# Substitutions in a minibinder against an actinomycete acyl carrier protein

The binder covers a mostly helical surface on an acyl carrier protein from Actinomycetes. The patch mixes hydrophobic side chains with serines and lysines, and adjoining loops add a histidine, an arginine and a proline. The binder itself is a helical minibinder of 88 residues.

Target sequence: MPAQHRSHYLGDLVFTPGTPQPDSGESSDSAWLQAFREVLESADIDEDTNFFQAGGHSLLIPKLLSRYASLSGWRPPASLLFKFSSPRELEAESALLYERTAQQGSR

Starting binder sequence: SISDDLSLLAGLLDLVEELMAEGEVHSVEDLNHLLDGWRDGLRYVKSLIKHRDEVSPDNVDAAERILKKMGELRKFFMDWIDRQMALN

Co-folded model of the target and the binder:
């Protein structure tokens, strides 16, 4: 499903003097990472940042889910955020959950 | 905005119900974050209702609906928190 709508940012990344451009738009703006940064209002958030340790709190969880849903097109169950707290973990686990849902529909 | 804040709080109540049904929260810090959100939300809606003359009727209605739901959930939520905290 994800169209390879590599953002126009690839134009900047494609031309780096002396550096090959191997990649295909796997940038650092994963949907979870972007949602964390927007909700916590900090660019210092990285893939391993724990939401609650970085200043998050439970009133912000619905906002976080709403941002992620807007970016990804899908809203996972809120309990996911109490099992996995970093963008890296959430990215992996939400992808697995999404695929399970899609496979259910084909079966 | 007040409407946005009430939507967030409604979402917290849905989260609480979801967690009480089958969620596991092992971290004391996470449990405290839930308690803080609950307490802050309760204070917020009580304040909106107390100052209803300065709040739109739709937002007062939403705040009263949330307060009623919080009252219905309070015992179950506090009992659930206590059980999770007792995990050591």

On the target, the site takes in Phe52, the stretch from His57 to Leu65 and much of the stretch from Arg75 to Lys83. Each design makes one substitution in the baseline, meaning the best binder so far, and is compared with it. All structures and binding outcomes here are computational estimates, and none has been measured.

1. Tyrosine in place of Gly37, in the binder's second helix, is predicted to impair binding. Neither the starting binder nor this variant settles into a reliable position on the target, so there are no contacts to explain the difference. The starting sequence remains the baseline.

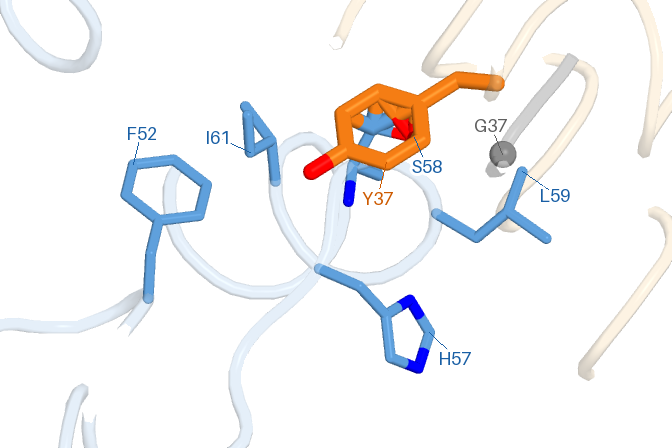
Tyrosine (orange) in place of binder Gly37 (gray), with target Phe52, His57, Ser58, Leu59 and Ile61 in blue. These views use one predicted model apiece and draw its polar contacts as dashes; a bond that most other predictions lack is treated as absent in the text.

2. With phenylalanine in place of Leu12, in the binder's first helix, the modelled interaction gets far stronger. The leucine version has no dependable placement, whereas this one docks with Phe12 against target Ser58 and Leu59. The broad aromatic ring probably covers this surface better than a branched aliphatic side chain can, helping to seat the helix. This design becomes the baseline.

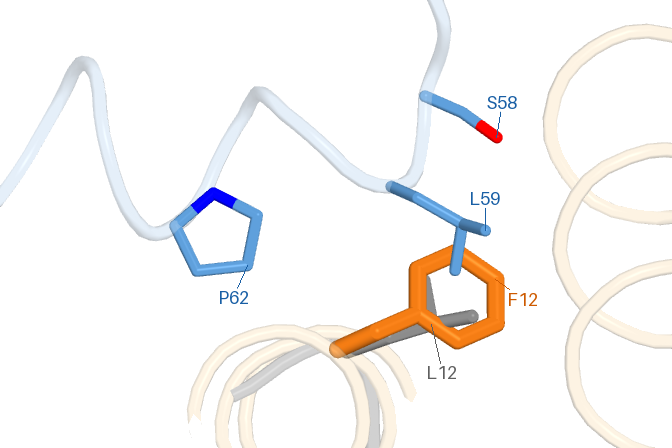
Phenylalanine in place of binder Leu12, with the old binder laid onto the new pose beside target Ser58, Leu59 and Pro62.

3. Serine in place of Asp30, in the binder's second helix, is predicted to improve binding. The aspartate simply rests against target Phe82, while the serine keeps that contact and adds a hydrogen bond to the Phe82 backbone. A small, neutral hydroxyl plausibly suits the edge of a hydrophobic patch better than a carboxylate, which is costly to withdraw from water. Ser30 is carried forward with Phe12.

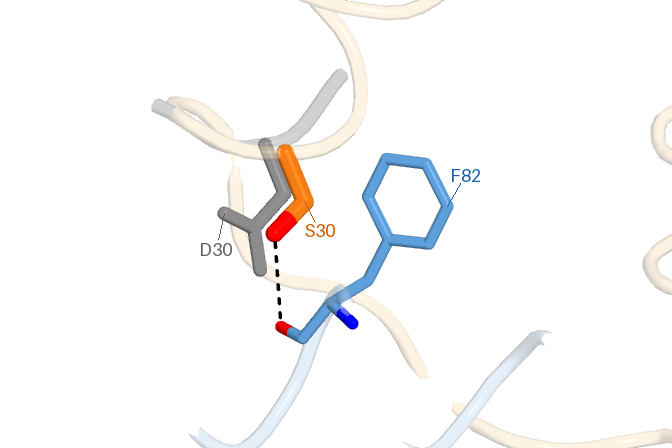
Serine in place of binder Asp30, shown with target Phe82.

4. With glutamine in place of the binder's Gly37, computed binding goes down sharply. The glycine only grazes target His57, Ser58 and Leu59. Glutamine presses against Leu59 and the binder shifts, losing the hydrogen bonds from its Ser30 to the target's Phe82 backbone, from its His33 backbone to target Ser58, and from its Asp40 to target His57. The likely reading is that a side chain here displaces a helix that needs to lie close. Gly37 stays.

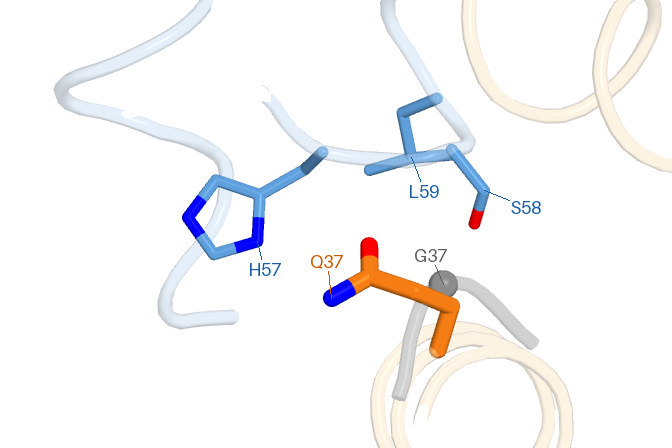
Glutamine in place of binder Gly37, shown with target His57, Ser58 and Leu59.

5. Asparagine in place of Gly11, in the binder's first helix, leaves predicted binding about the same. A glancing contact with target Pro62 becomes a fuller one. There appears to be room for a side chain here, but a polar amide may gain little from lying on a nonpolar proline ring. The baseline keeps its glycine.

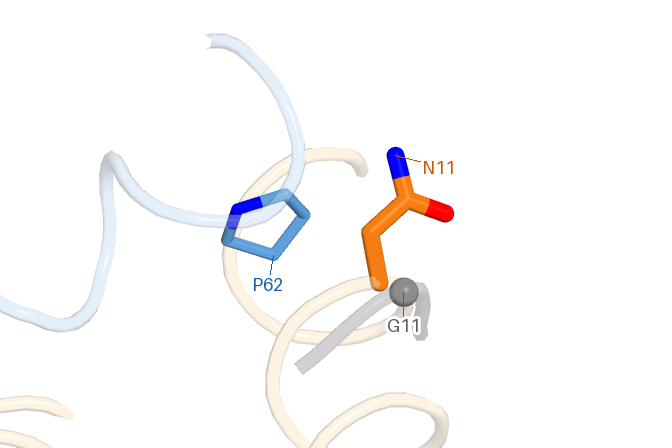
Asparagine in place of binder Gly11, shown with target Pro62.

6. The design with proline in place of Glu18, in the binder's first helix, is predicted to bind far more weakly. Glutamate forms a salt bridge with target Arg75, lies against target Ala78 and hydrogen-bonds to that residue's backbone. Proline holds no lasting contact, and binder Leu15 also loses touch with target Phe82. Having no backbone NH, proline may distort the helix as well as removing the polar contacts. Glu18 is retained.

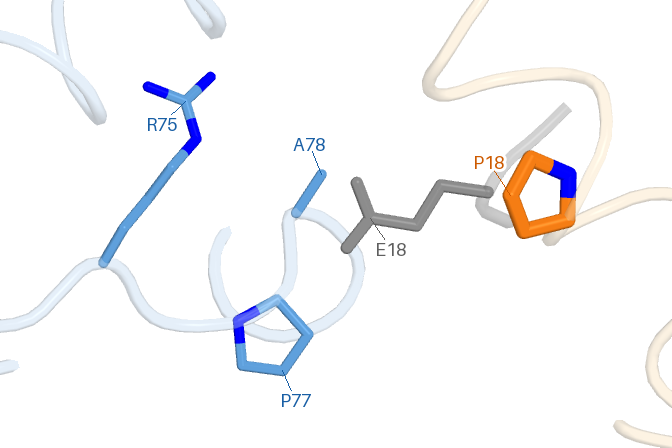
Proline in place of binder Glu18, shown with target Arg75, Pro77 and Ala78.

7. Glutamine in place of the binder's Glu18 makes the modelled interaction much weaker. Although glutamine is nearly the same size and is comfortable in a helix, it maintains none of the contacts with target Arg75 and Ala78. Taken with the proline result, this suggests that the negatively charged carboxylate is what holds the side chain on the target. The baseline is unchanged.

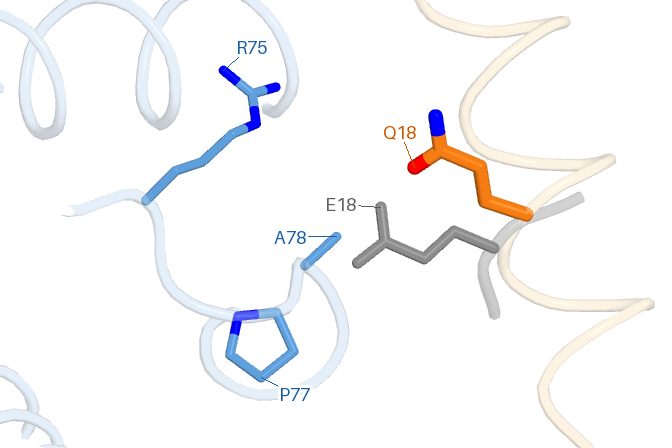
Glutamine in place of binder Glu18, shown with target Arg75, Pro77 and Ala78.

8. Leucine in place of the binder's Gly37 is predicted to impair binding severely. Glycine allows a light approach to target His57, Ser58 and Leu59, but with leucine the binder can no longer be placed with any certainty. Since polar, aliphatic and aromatic replacements all fare worse than glycine, bulk is the probable cause. Gly37 again stays.

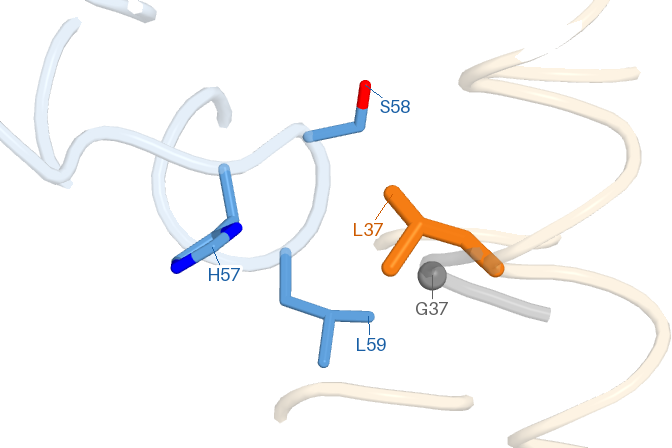
Leucine in place of binder Gly37, shown with target His57, Ser58 and Leu59.

9. With alanine in place of Glu22, near the end of the binder's first helix, computed binding hardly moves. The glutamate's hydrogen bond to target Ser79 disappears, and alanine makes no consistent contact of its own. Binder Glu24, in the following loop, picks up a hydrogen bond to the same serine, which may make up for the loss. The substitution is not kept.

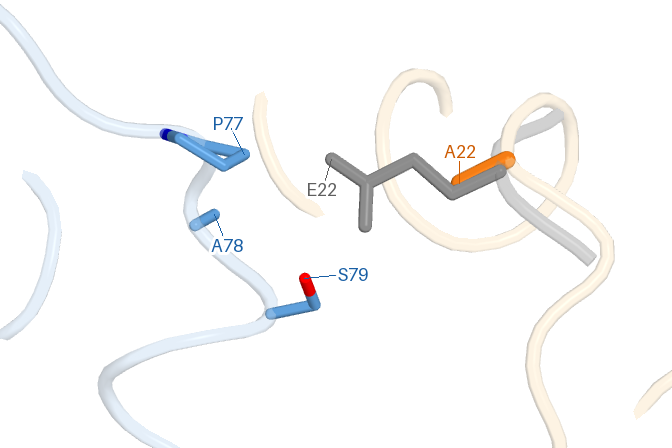
Alanine in place of binder Glu22, shown with target Pro77, Ala78 and Ser79.

10. Alanine in place of Asp5, early in the binder's first helix, is predicted to make little difference to binding. Aspartate lies against Tyr9 and Leu10 near the target's N terminus, while alanine only brushes target Leu10 and Val14. These contacts fall outside the main site and seem to contribute little. Asp5 remains in the baseline.

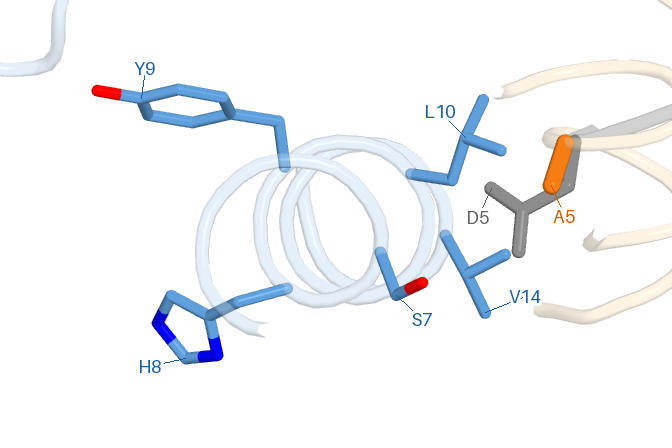
Alanine in place of binder Asp5, shown with target Ser7, His8, Tyr9, Leu10 and Val14.

11. The design with aspartate in place of Glu24, in the loop between the binder's first and second helices, is predicted to bind about as well as the baseline. Both acids form a salt bridge with target Lys83. The shorter one also lies against that lysine and hydrogen-bonds to target Ser79, which glutamate merely rests on. With the charge pair preserved, side-chain length appears to matter little, and Glu24 stays.

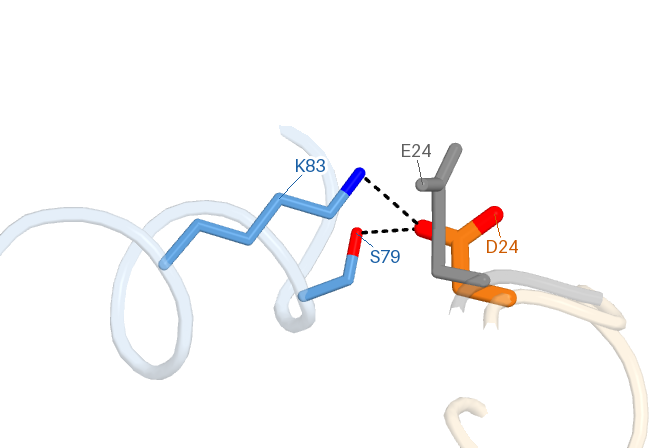
Aspartate in place of binder Glu24, shown with target Ser79 and Lys83.

12. With isoleucine in place of Leu15, in the first helix, the binder is predicted to bind more tightly. Leucine sits among target Ile61, Pro62, Ala78 and Phe82. Isoleucine gives up Phe82 and reaches Leu65, keeping the rest. The two side chains are the same size, so the gain probably comes from shape, with a branch nearer the backbone fitting this hydrophobic patch better. Ile15 joins Phe12 and Ser30 in the baseline.

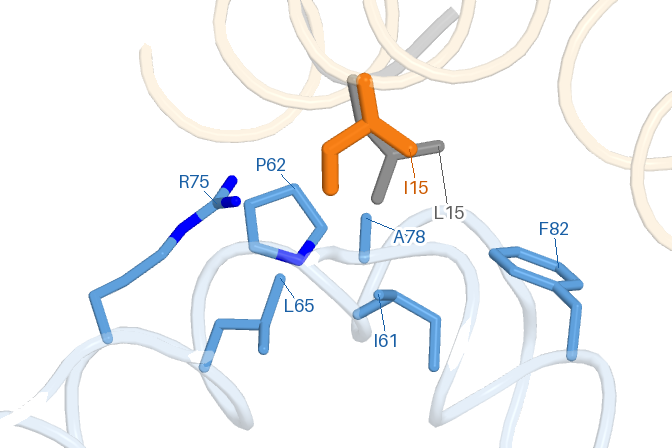
Isoleucine in place of binder Leu15, shown with target Ile61, Pro62, Leu65, Arg75, Ala78 and Phe82.

13. Arginine in place of His33, in the binder's second helix, leaves the modelled interaction essentially as strong as before. Either residue leans on target Phe52 and hydrogen-bonds through its own backbone to target Ser58. That bond needs no particular side chain, and arginine's long stem and flat tip can presumably stand in for the histidine ring. His33 is retained.

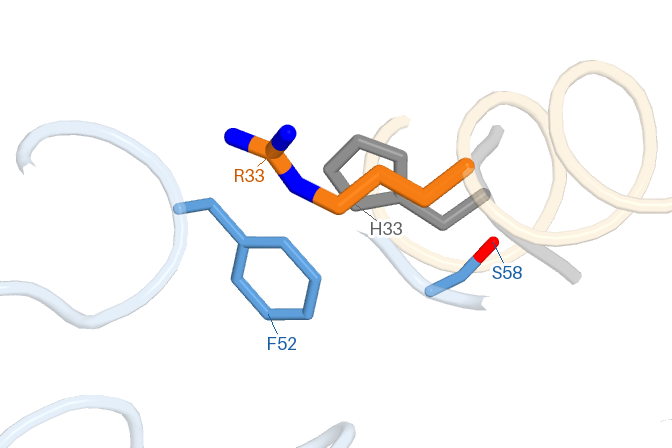
Arginine in place of binder His33, shown with target Phe52 and Ser58.

14. Aspartate in place of the binder's Glu24, this time on the baseline that carries Ile15, leaves computed binding level. The salt bridge to target Lys83 persists, and aspartate adds packing against that lysine and a hydrogen bond to target Ser79. As in design 11, the extra contacts bring no clear predicted benefit, perhaps because polar groups in a loop are served about as well by water. Glu24 stays.

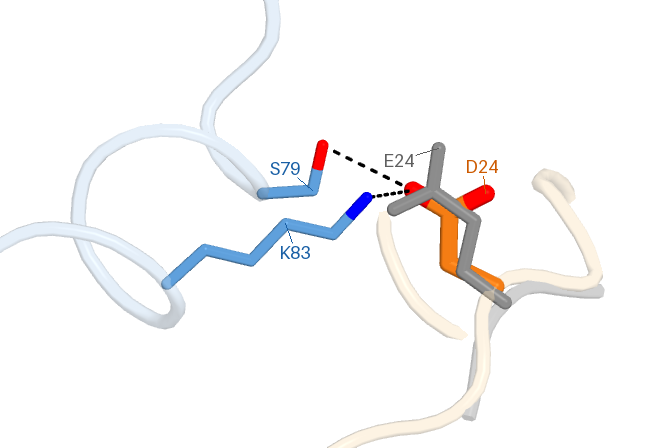
Aspartate in place of binder Glu24, with target Ser79 and Lys83 alongside.

15. Lysine in place of the binder's Glu22 gives a design predicted to bind worse. The hydrogen bond to target Ser79 gives way to faint contact with Pro77 and Ser79. Binder Leu19 also comes away from target Ala78, and binder His26 from target Ser79. Because alanine is tolerated here, the missing hydrogen bond is unlikely to be the whole cause. A long, positive side chain may sit poorly near a stretch bearing target Arg75 and Lys83. The baseline keeps Glu22.

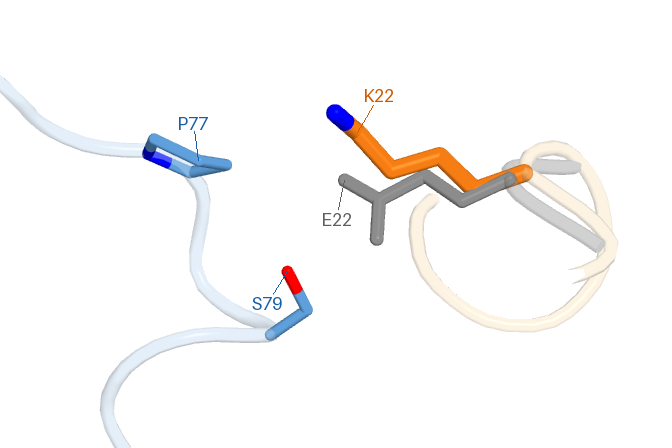
Lysine in place of binder Glu22, shown with target Pro77 and Ser79.

16. With phenylalanine in place of the binder's Ile15, computed binding goes down steeply. The ring meets target Ile61, Pro62, Leu65 and Ala78, as isoleucine does, and reaches Phe82 too. Binder Leu8 gains contact with target Leu59 and Leu60, and binder Glu22 gains a hydrogen bond to the target's Ala78 backbone, but binder Ser30 loses its bond to the Phe82 backbone. These contacts alone do not explain so large a drop. One possibility is that the ring is too big and disturbs the seating of the helices. Ile15 stays.

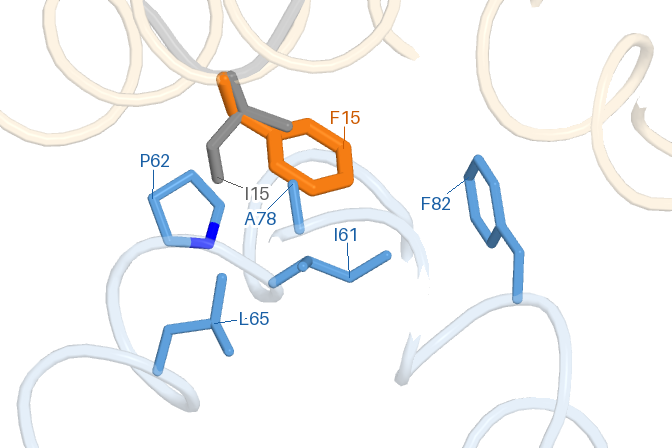
Phenylalanine in place of binder Ile15, with the old binder laid onto the new pose beside target Ile61, Pro62, Leu65, Ala78 and Phe82.

17. Glutamate in place of the binder's Phe12 is predicted to impair binding greatly. Without the ring against target Ser58 and Leu59, the binder has no well-defined position. Leucine also fails to give one, so the site probably calls for a large, flat, nonpolar side chain, and a charge beside Leu59 may add a further penalty. Phe12 is retained.

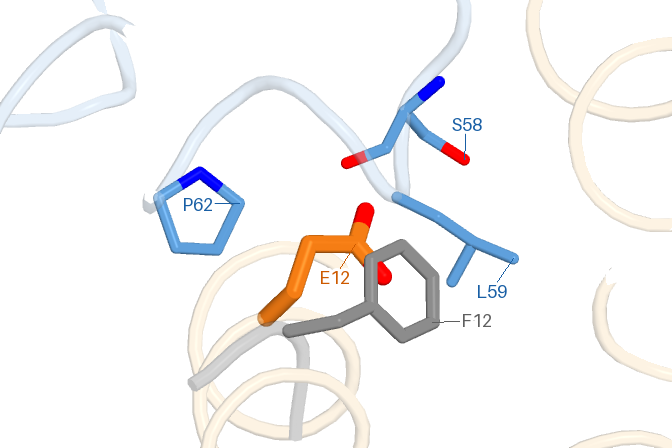
Glutamate in place of binder Phe12, shown with target Ser58, Leu59 and Pro62.

The best binder overall is design 12, with phenylalanine in place of Leu12, isoleucine in place of Leu15 and serine in place of Asp30. It is predicted to bind far better than the starting sequence, and its interface is modelled with confidence.

Final binder sequence: SISDDLSLLAGFLDIVEELMAEGEVHSVESLNHLLDGWRDGLRYVKSLIKHRDEVSPDNVDAAERILKKMGELRKFFMDWIDRQMALN

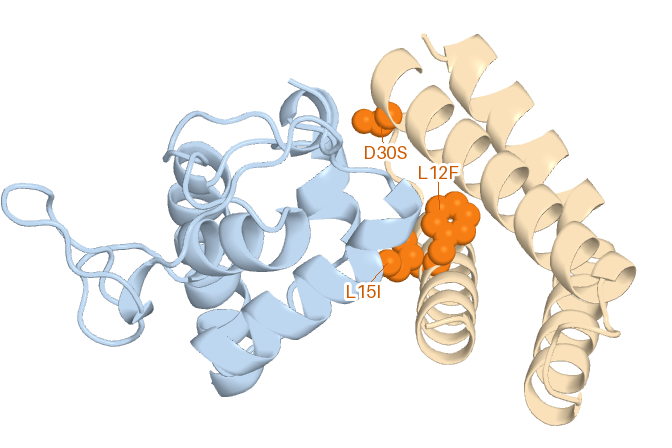
The whole final complex, with the target in pale blue, the binder in pale orange and the side chains that differ from the start as orange spheres.

Against this target, the predictions favor a binder whose first helix presents a closely fitted hydrophobic face with an acid beside it. That means an aromatic ring at position 12 against target Ser58 and Leu59, isoleucine at 15 among target Ile61, Pro62, Leu65 and Ala78, and glutamate at 18 for target Arg75 and the Ala78 backbone. On the second helix they favor serine at 30, bonding to the target's Phe82 backbone, and glycine at 37, where the helix passes target His57 to Leu59. Binder Leu8, Leu19, His26, Leu34 and Asp40 also touch the target, but their preferences are untested.

The predictions are more forgiving at other binder positions, accepting alanine at 5 or 22, asparagine at 11, either acid at 24 opposite target Lys83, and arginine at 33. They argue against leucine or glutamate at 12, phenylalanine at 15, loss of the carboxylate at 18, lysine at 22 and bulky side chains at 37.